Biochemist: The target is a bacterial addiction module antitoxin: MVSYKIKFKKVAEKDLRKIPKNTIPKIIKAIHELASNPRPQGVKKLKTFNHSYRIRVGKYRVLYTIEDKFLIIEVIRIRHRKDAYRR

The starting nanobody, numbered sequentially along its chain, is: EVQLVESGGGLVQPGGSLRLSCAASGFIDSFSVMGWFRQAPGQEREFVAAIKWLLGNTDYSDSAEGRFTISRDNAKNTVYLQMNSLKPEDTGVYFCARRDLFTPGGRYDVWGQGTQVTVSS

The predicted pose of the binder on its target:
Amino acid sequence: MVSYKIKFKKVAEKDLRKIPKNTIPKIIKAIHELASNPRPQGVKKLKTFNHSYRIRVGKYRVLYTIEDKFLIIEVIRIRHRKDAYRR
Amino acid sequence: EVQLVESGGGLVQPGGSLRLSCAASGFIDSFSVMGWFRQAPGQEREFVAAIKWLLGNTDYSDSAEGRFTISRDNAKNTVYLQMNSLKPEDTGVYFCARRDLFTPGGRYDVWGQGTQVTVSS
């Protein structure tokens, strides 16, 4: 069974700290599950950047990259759903 | 695979202080929980303190709370245990360990070789 390492960019760590405390565990669990299922049902591949993906967790979207060659997933941003379309 | 190496142990008088370090030789996964455990001769290894790598949340045993402080330095891949007000009961081999945040039962899966702490007059 292949398992990916999960890394966070500093900006994603800051994003996470701003999220309501009762929502953080749900987001962390969803991100942790990416280690064994990097492209879960409902994932969206982003056309603009190579290896970039987005999952939905409640009202939040988690932007991450997958580097299959090194088995690394890097969480790039965690943003409220309403803000995702502005960028 | 991550490897853990402890240092900073030694002989100290009651009431004294020591700072233990645990250097990791590989990447520490963001969902790691890093822990300190100790073992006195003839006793089972007991939990001392833990820190969640990603957000820095800490947890302490009853015997450590108020006297010991666990911390980490992400840039150096290092975990520390500052031990103050040491008592003879704190004597033992101190081990650094790693587990995944979501491991059922909380089992640690990587261990260092340990560093001796002796609190004696």

Structural biologist: All structures and mutation effects here are inferred from computer predictions rather than measured.

Biochemist: True or false: with F102Y, the binder no longer binds as well as the starting design.

Structural biologist: False; it is predicted to bind about as well. The mutation adds a hydroxyl to a ring in CDR3, but neither design has a reliable placement on the target, so there are no contacts to compare. The start remains the running best.

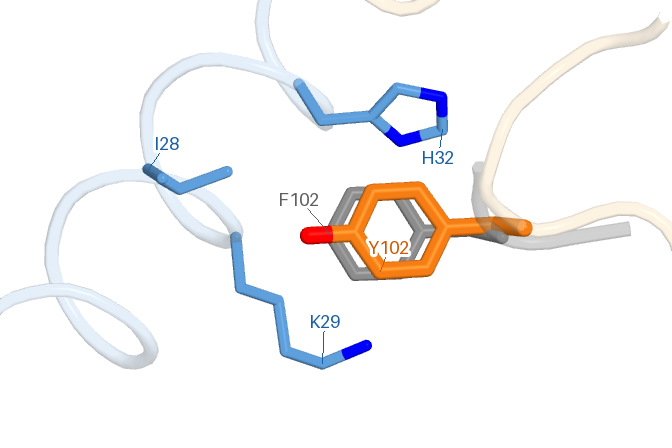
F102Y near target I28, K29 and H32, with the old side chain gray, the new one orange and target residues blue. The close-ups each come from a single predicted structure, whose polar contacts are dashed; the text counts only contacts that most of the models share.

Biochemist: Does the F102Y+T103S variant lose affinity?

Structural biologist: No, predicted affinity rises greatly, making it the running best. The binder now has a defined position, with Y102 against the target's helical I28, K29 and H32. Since tyrosine alone changes little, T103S makes the difference in this background. Binder S103 has no consistent target contact, so losing threonine's methyl may help through the shape of CDR3.

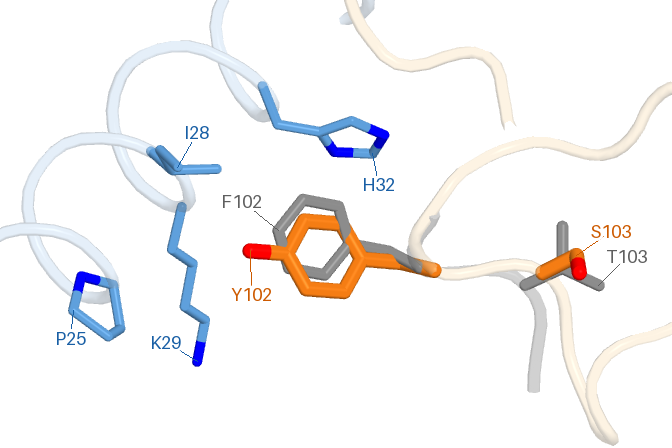
F102Y+T103S near target P25, I28, K29 and H32.

Biochemist: Does D29N+Y102Q improve recognition of the target?

Structural biologist: No, predicted recognition worsens sharply, and the placement becomes uncertain. Binder D29, in CDR1, lies against target K5 and I6 and hydrogen-bonds to the I6 backbone. The variant removes its charge along with the Y102 ring that meets the target helix. Either loss could be responsible.

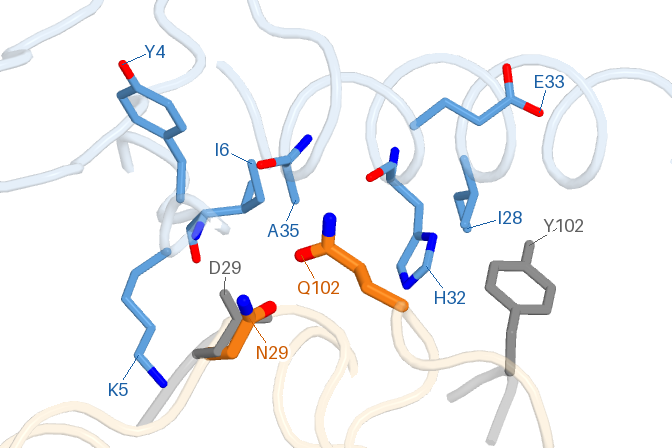
D29N+Y102Q laid onto the earlier pose, near target K5, I6, I28 and H32.

Biochemist: Give me a call on D29E: keep, cut, or indifferent?

Structural biologist: Keep; modelled binding improves, so this becomes the running best. Glutamate preserves the charge on a longer side chain, yet it only grazes target K5 and loses the bond to I6. Meanwhile binder L55, in CDR2, gains a backbone hydrogen bond to target R17, so a small shift of the whole binder may explain the gain.

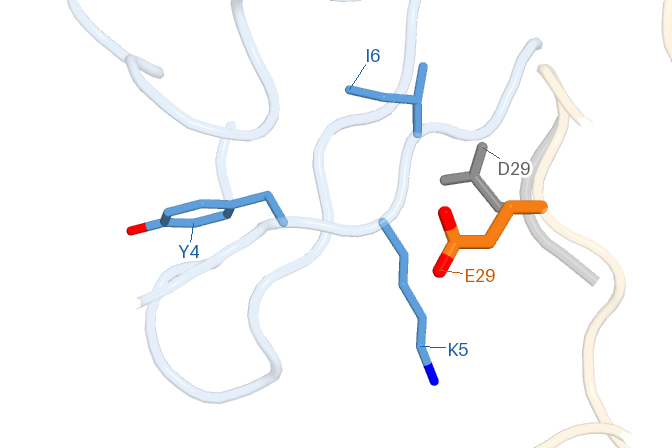
D29E near target Y4, K5 and I6.

Biochemist: True or false: with F31W+L55N, the binder no longer binds as well as the running best.

Structural biologist: True, it is predicted to bind far less well, with no dependable placement. Binder F31 nestles among target I6, F8, I28, I31 and H32, while binder L55 rests on target L16 and R17. Tryptophan may be too bulky, or asparagine too polar, for these largely hydrophobic surfaces.

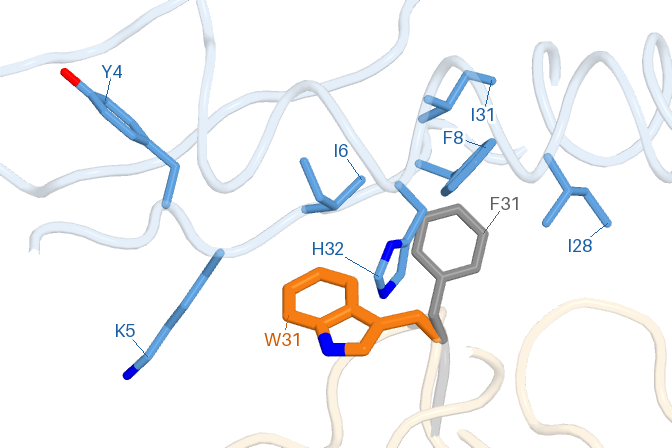
F31W laid onto the earlier pose, near target I6, F8, I28, I31 and H32.

Biochemist: Does K52L+Y102F lose affinity?

Structural biologist: Yes, much of the predicted affinity is lost, and the binder's position is unresolved. Binder Y102, now against target K29 and H32, loses its hydroxyl. Binder K52, in CDR2, loses its charge but has no regular target contact to give up. The contacts don't explain so large a fall.

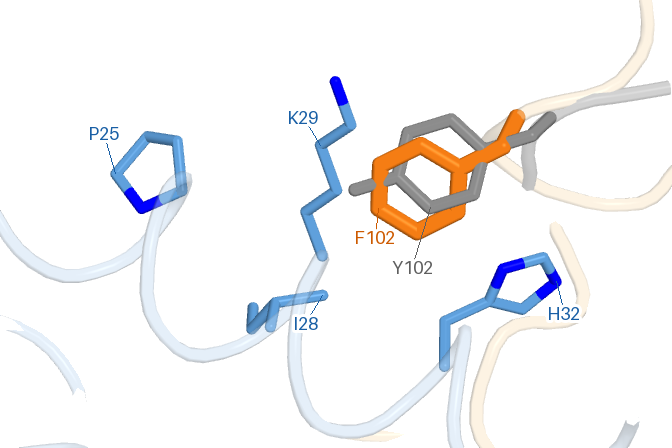
Y102F near target P25, I28, K29 and H32.

Biochemist: Does D100H+Y102F confer better recognition?

Structural biologist: No, computed recognition worsens. Binder D100, in CDR3, touches and hydrogen-bonds to target H32, a natural partner for a carboxylate, whereas H100 makes no lasting contact. Binder F102 meets target I28 and H32 in place of K29 and H32. Either mutation could contribute.

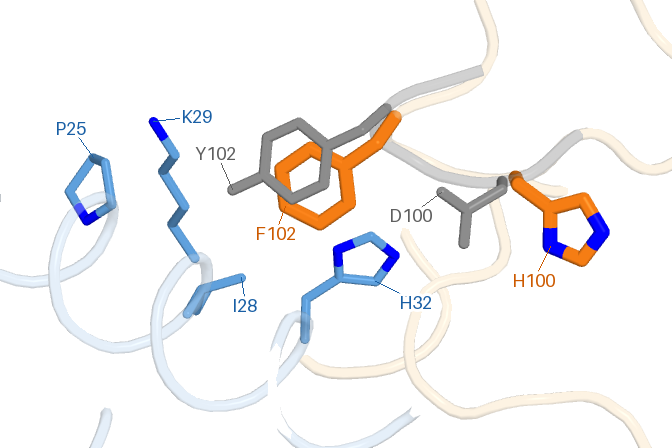
D100H+Y102F near target I28, K29 and H32.

Biochemist: What is your call on S30R: keep, cut, or indifferent?

Structural biologist: Cut; predicted binding is far worse, with no clear binding position. Binder S30, in CDR1, hydrogen-bonds to the backbone of target I6 and sits against F8. A small hydroxyl side chain suits such a close approach to a strand, where arginine probably cannot fit.

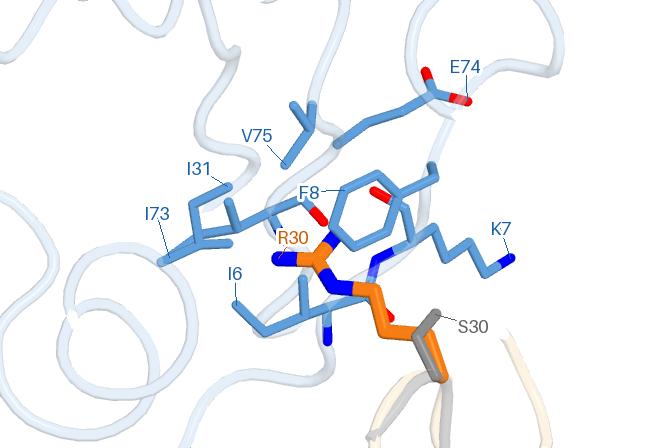
S30R laid onto the earlier pose, near target I6, K7 and F8.

Biochemist: True or false: Y102F alone binds less well than the running best.

Structural biologist: True, predicted binding weakens. The ring still meets target K29 and H32 and even adds I28, so the contacts don't reveal why the hydroxyl helps. This loss could account for the D100H+Y102F result, while the much steeper fall with K52L+Y102F suggests a separate cost for K52L.

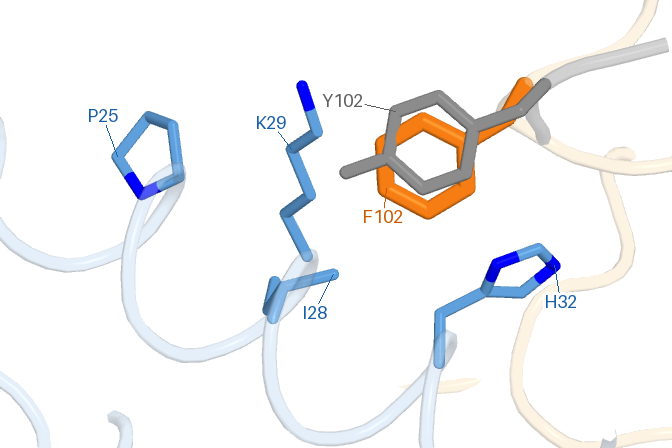
Y102F beside target P25, I28, K29 and H32.

Biochemist: Does the E29D+F31L variant lose affinity?

Structural biologist: No, it gains predicted affinity and becomes the running best. Binder D29 recovers its bond to the target I6 backbone, and the smaller L31 retains target I6, I31 and H32 while releasing F8 and I28. Binder S30 adds a backbone-to-backbone hydrogen bond with target I6, and binder Y102 reaches target I28 and bonds to the K29 backbone, though binder L54 leaves target E13.

Only F31L separates this variant from the earlier F102Y+T103S design, so leucine earns the credit, perhaps by letting CDR1 settle closer to the strand.

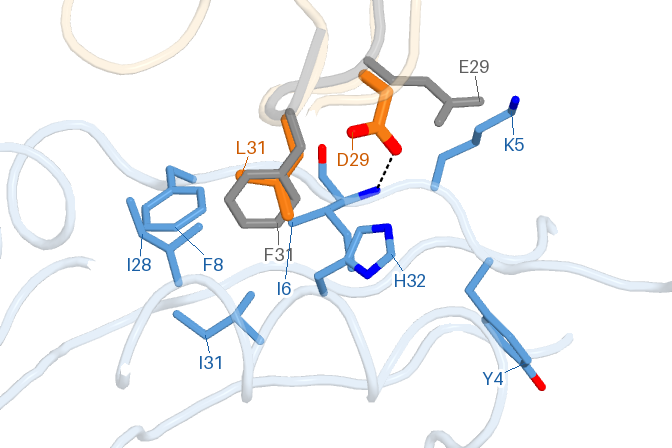
E29D+F31L near target K5, I6, F8, I31 and H32.

Biochemist: Does S30K+L55Q improve recognition?

Structural biologist: No, modelled recognition falls steeply, leaving no trustworthy placement. Binder S30 now bonds to the backbones of target I6 and F8, which a long lysine is unlikely to reproduce. Glutamine also replaces the hydrophobic leucine facing target L16 and R17. Both resemble earlier unfavorable changes, but their effects aren't separated.

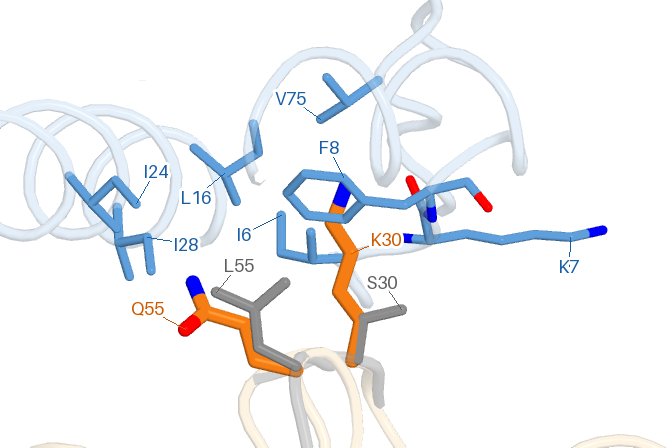
S30K+L55Q laid onto the earlier pose, near target I6, F8 and L16.

Biochemist: Keep, cut, or indifferent on L54I?

Structural biologist: Cut; computed binding worsens. In CDR2, isoleucine keeps leucine's contact with target F8 and adds E13. Binder L31 and L55 both reach target I28, but L55 loses its packing and backbone hydrogen bond with target R17. Branching nearer the backbone may nudge the loop at its neighbor's expense.

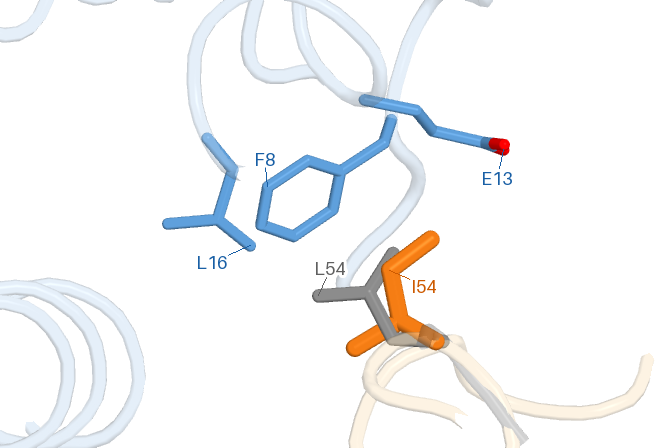
L54I near target F8, E13 and L16.

Biochemist: True or false: with F27L+G106K, the binder no longer binds as well as the running best.

Structural biologist: False; it is predicted to bind better, and becomes the running best. In CDR1, L27 keeps phenylalanine's contacts with target K5 and K7 and trades I6 for I72. Binder L54 also regains target E13. Neither glycine nor lysine at CDR3 position 106 consistently touches the target, but an indirect effect is possible, so the gain belongs to the pair.

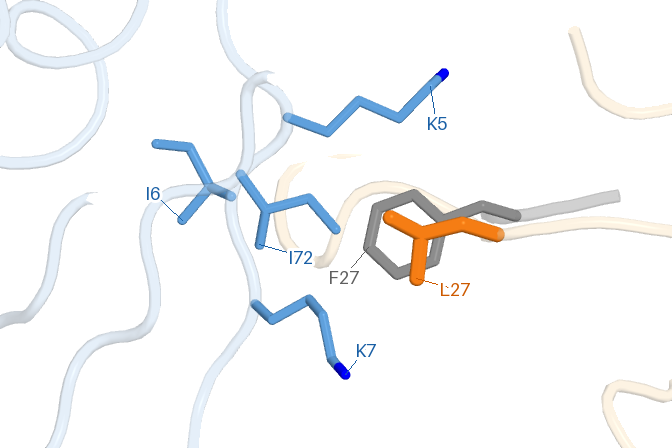
F27L near target K5, I6, K7 and I72.

Biochemist: Does S30G+Y102W lose affinity?

Structural biologist: Yes, predicted affinity drops heavily, and no convincing complex forms. Glycine removes the serine hydroxyl beside target I6, K7 and F8 and may loosen CDR1. Tryptophan enlarges the ring facing target K29 and H32 and may crowd the helix. Either could be the cause.

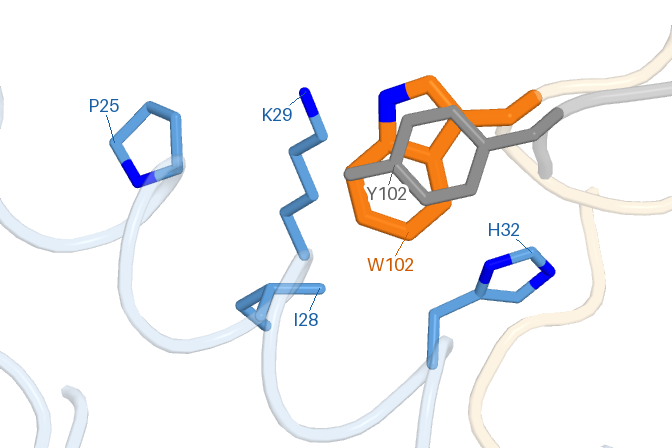
Y102W near target P25, I28, K29 and H32.

Biochemist: Does D29R+Y102R confer improved recognition?

Structural biologist: No, predicted recognition is far poorer, and the placement is doubtful. Binder D29 sits by target K5 and I6, and binder Y102 by target K29 and H32. Each arginine would therefore bring positive charge toward a lysine. Repulsion is plausible, as is losing the aspartate's hydrogen bond or the aromatic packing.

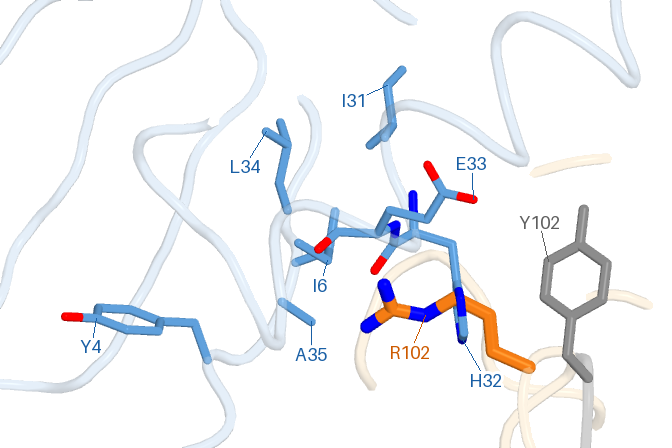
Y102R laid onto the earlier pose, near target I31, H32 and E33.

Biochemist: Give me a call on Y102F+G105S: keep, cut, or indifferent?

Structural biologist: Cut; expected binding worsens. Binder F102 again adds target I28 to K29 and H32, while CDR3 position 105 has no stable target contact before or after. The decline matches that of Y102F alone, so the role of G105S stays unclear.

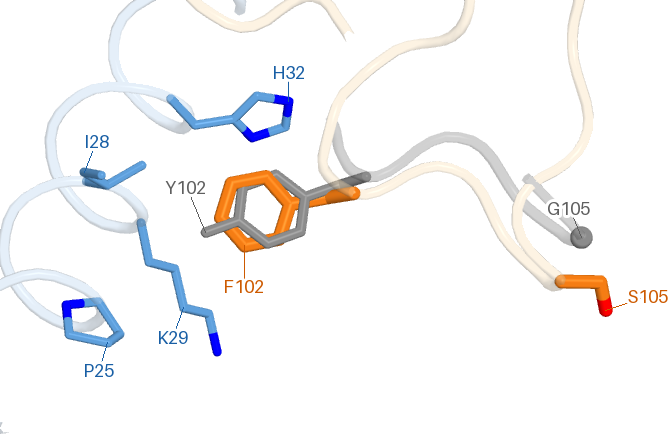
Y102F+G105S near target I28, K29 and H32.

Biochemist: True or false: L55I binds less well than the running best.

Structural biologist: True, predicted binding is weaker. Isoleucine keeps target L16 and picks up I28, but gives up the packing and backbone hydrogen bond with target R17. As with L54I, shape seems to matter even when hydrophobicity is preserved.

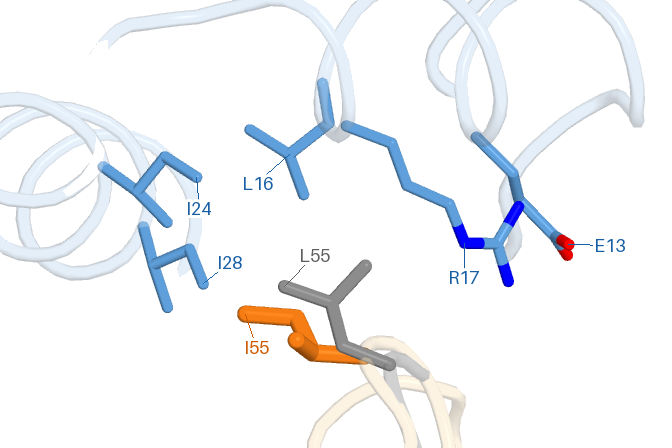
L55I near target L16, R17 and I28.

Biochemist: Which design comes out best overall?

Structural biologist: The one carrying F27L+F31L+F102Y+T103S+G106K, with position 29 back at aspartate. It has a confidently modelled interface and is predicted to bind far better than the start.

Its sequence is: EVQLVESGGGLVQPGGSLRLSCAASGLIDSLSVMGWFRQAPGQEREFVAAIKWLLGNTDYSDSAEGRFTISRDNAKNTVYLQMNSLKPEDTGVYFCARRDLYSPGKRYDVWGQGTQVTVSS

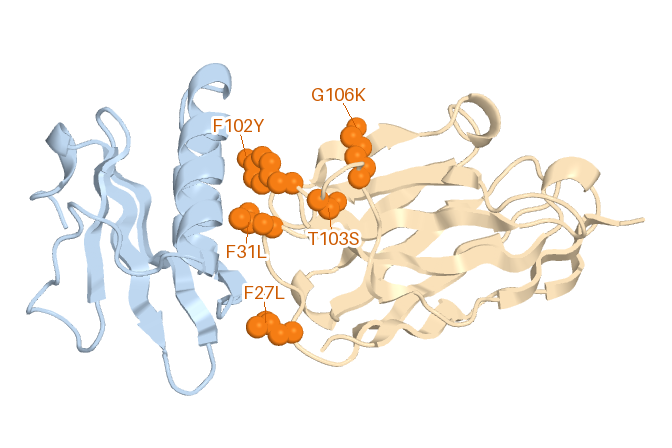
The final complex, with the target pale blue, the binder pale orange and side chains that differ from the start as orange spheres.

Biochemist: What does this target want from a binder?

Structural biologist: The predictions favor a CDR1 fitted closely to the target strand from K5 to F8. That means serine at binder position 30 to hydrogen-bond with the target backbone, an acidic residue at 29, and leucine over phenylalanine at 31, between strand and helix. Leucine at 27 is favored together with lysine at 106.

In CDR2, they favor leucines at 54 and 55, covering target F8, E13, L16 and R17 and preserving the backbone bond to R17. In CDR3, they favor tyrosine at 102 against target K29 and H32, with serine at 103 beside it. Binder D100 also bonds to target H32, though its own contribution isn't isolated. Framework R72 lies near the like-charged target R17, a possible liability that no variant tests.

The predictions argue against arginine at binder position 30, isoleucine at 54 or 55, and phenylalanine at 102. Less certainly, because the evidence comes from paired mutations, they also disfavor lysine or glycine at 30, tryptophan at 31, leucine at 52, polar amides at 55, losing the acid at 29, and glutamine, tryptophan or arginine at 102.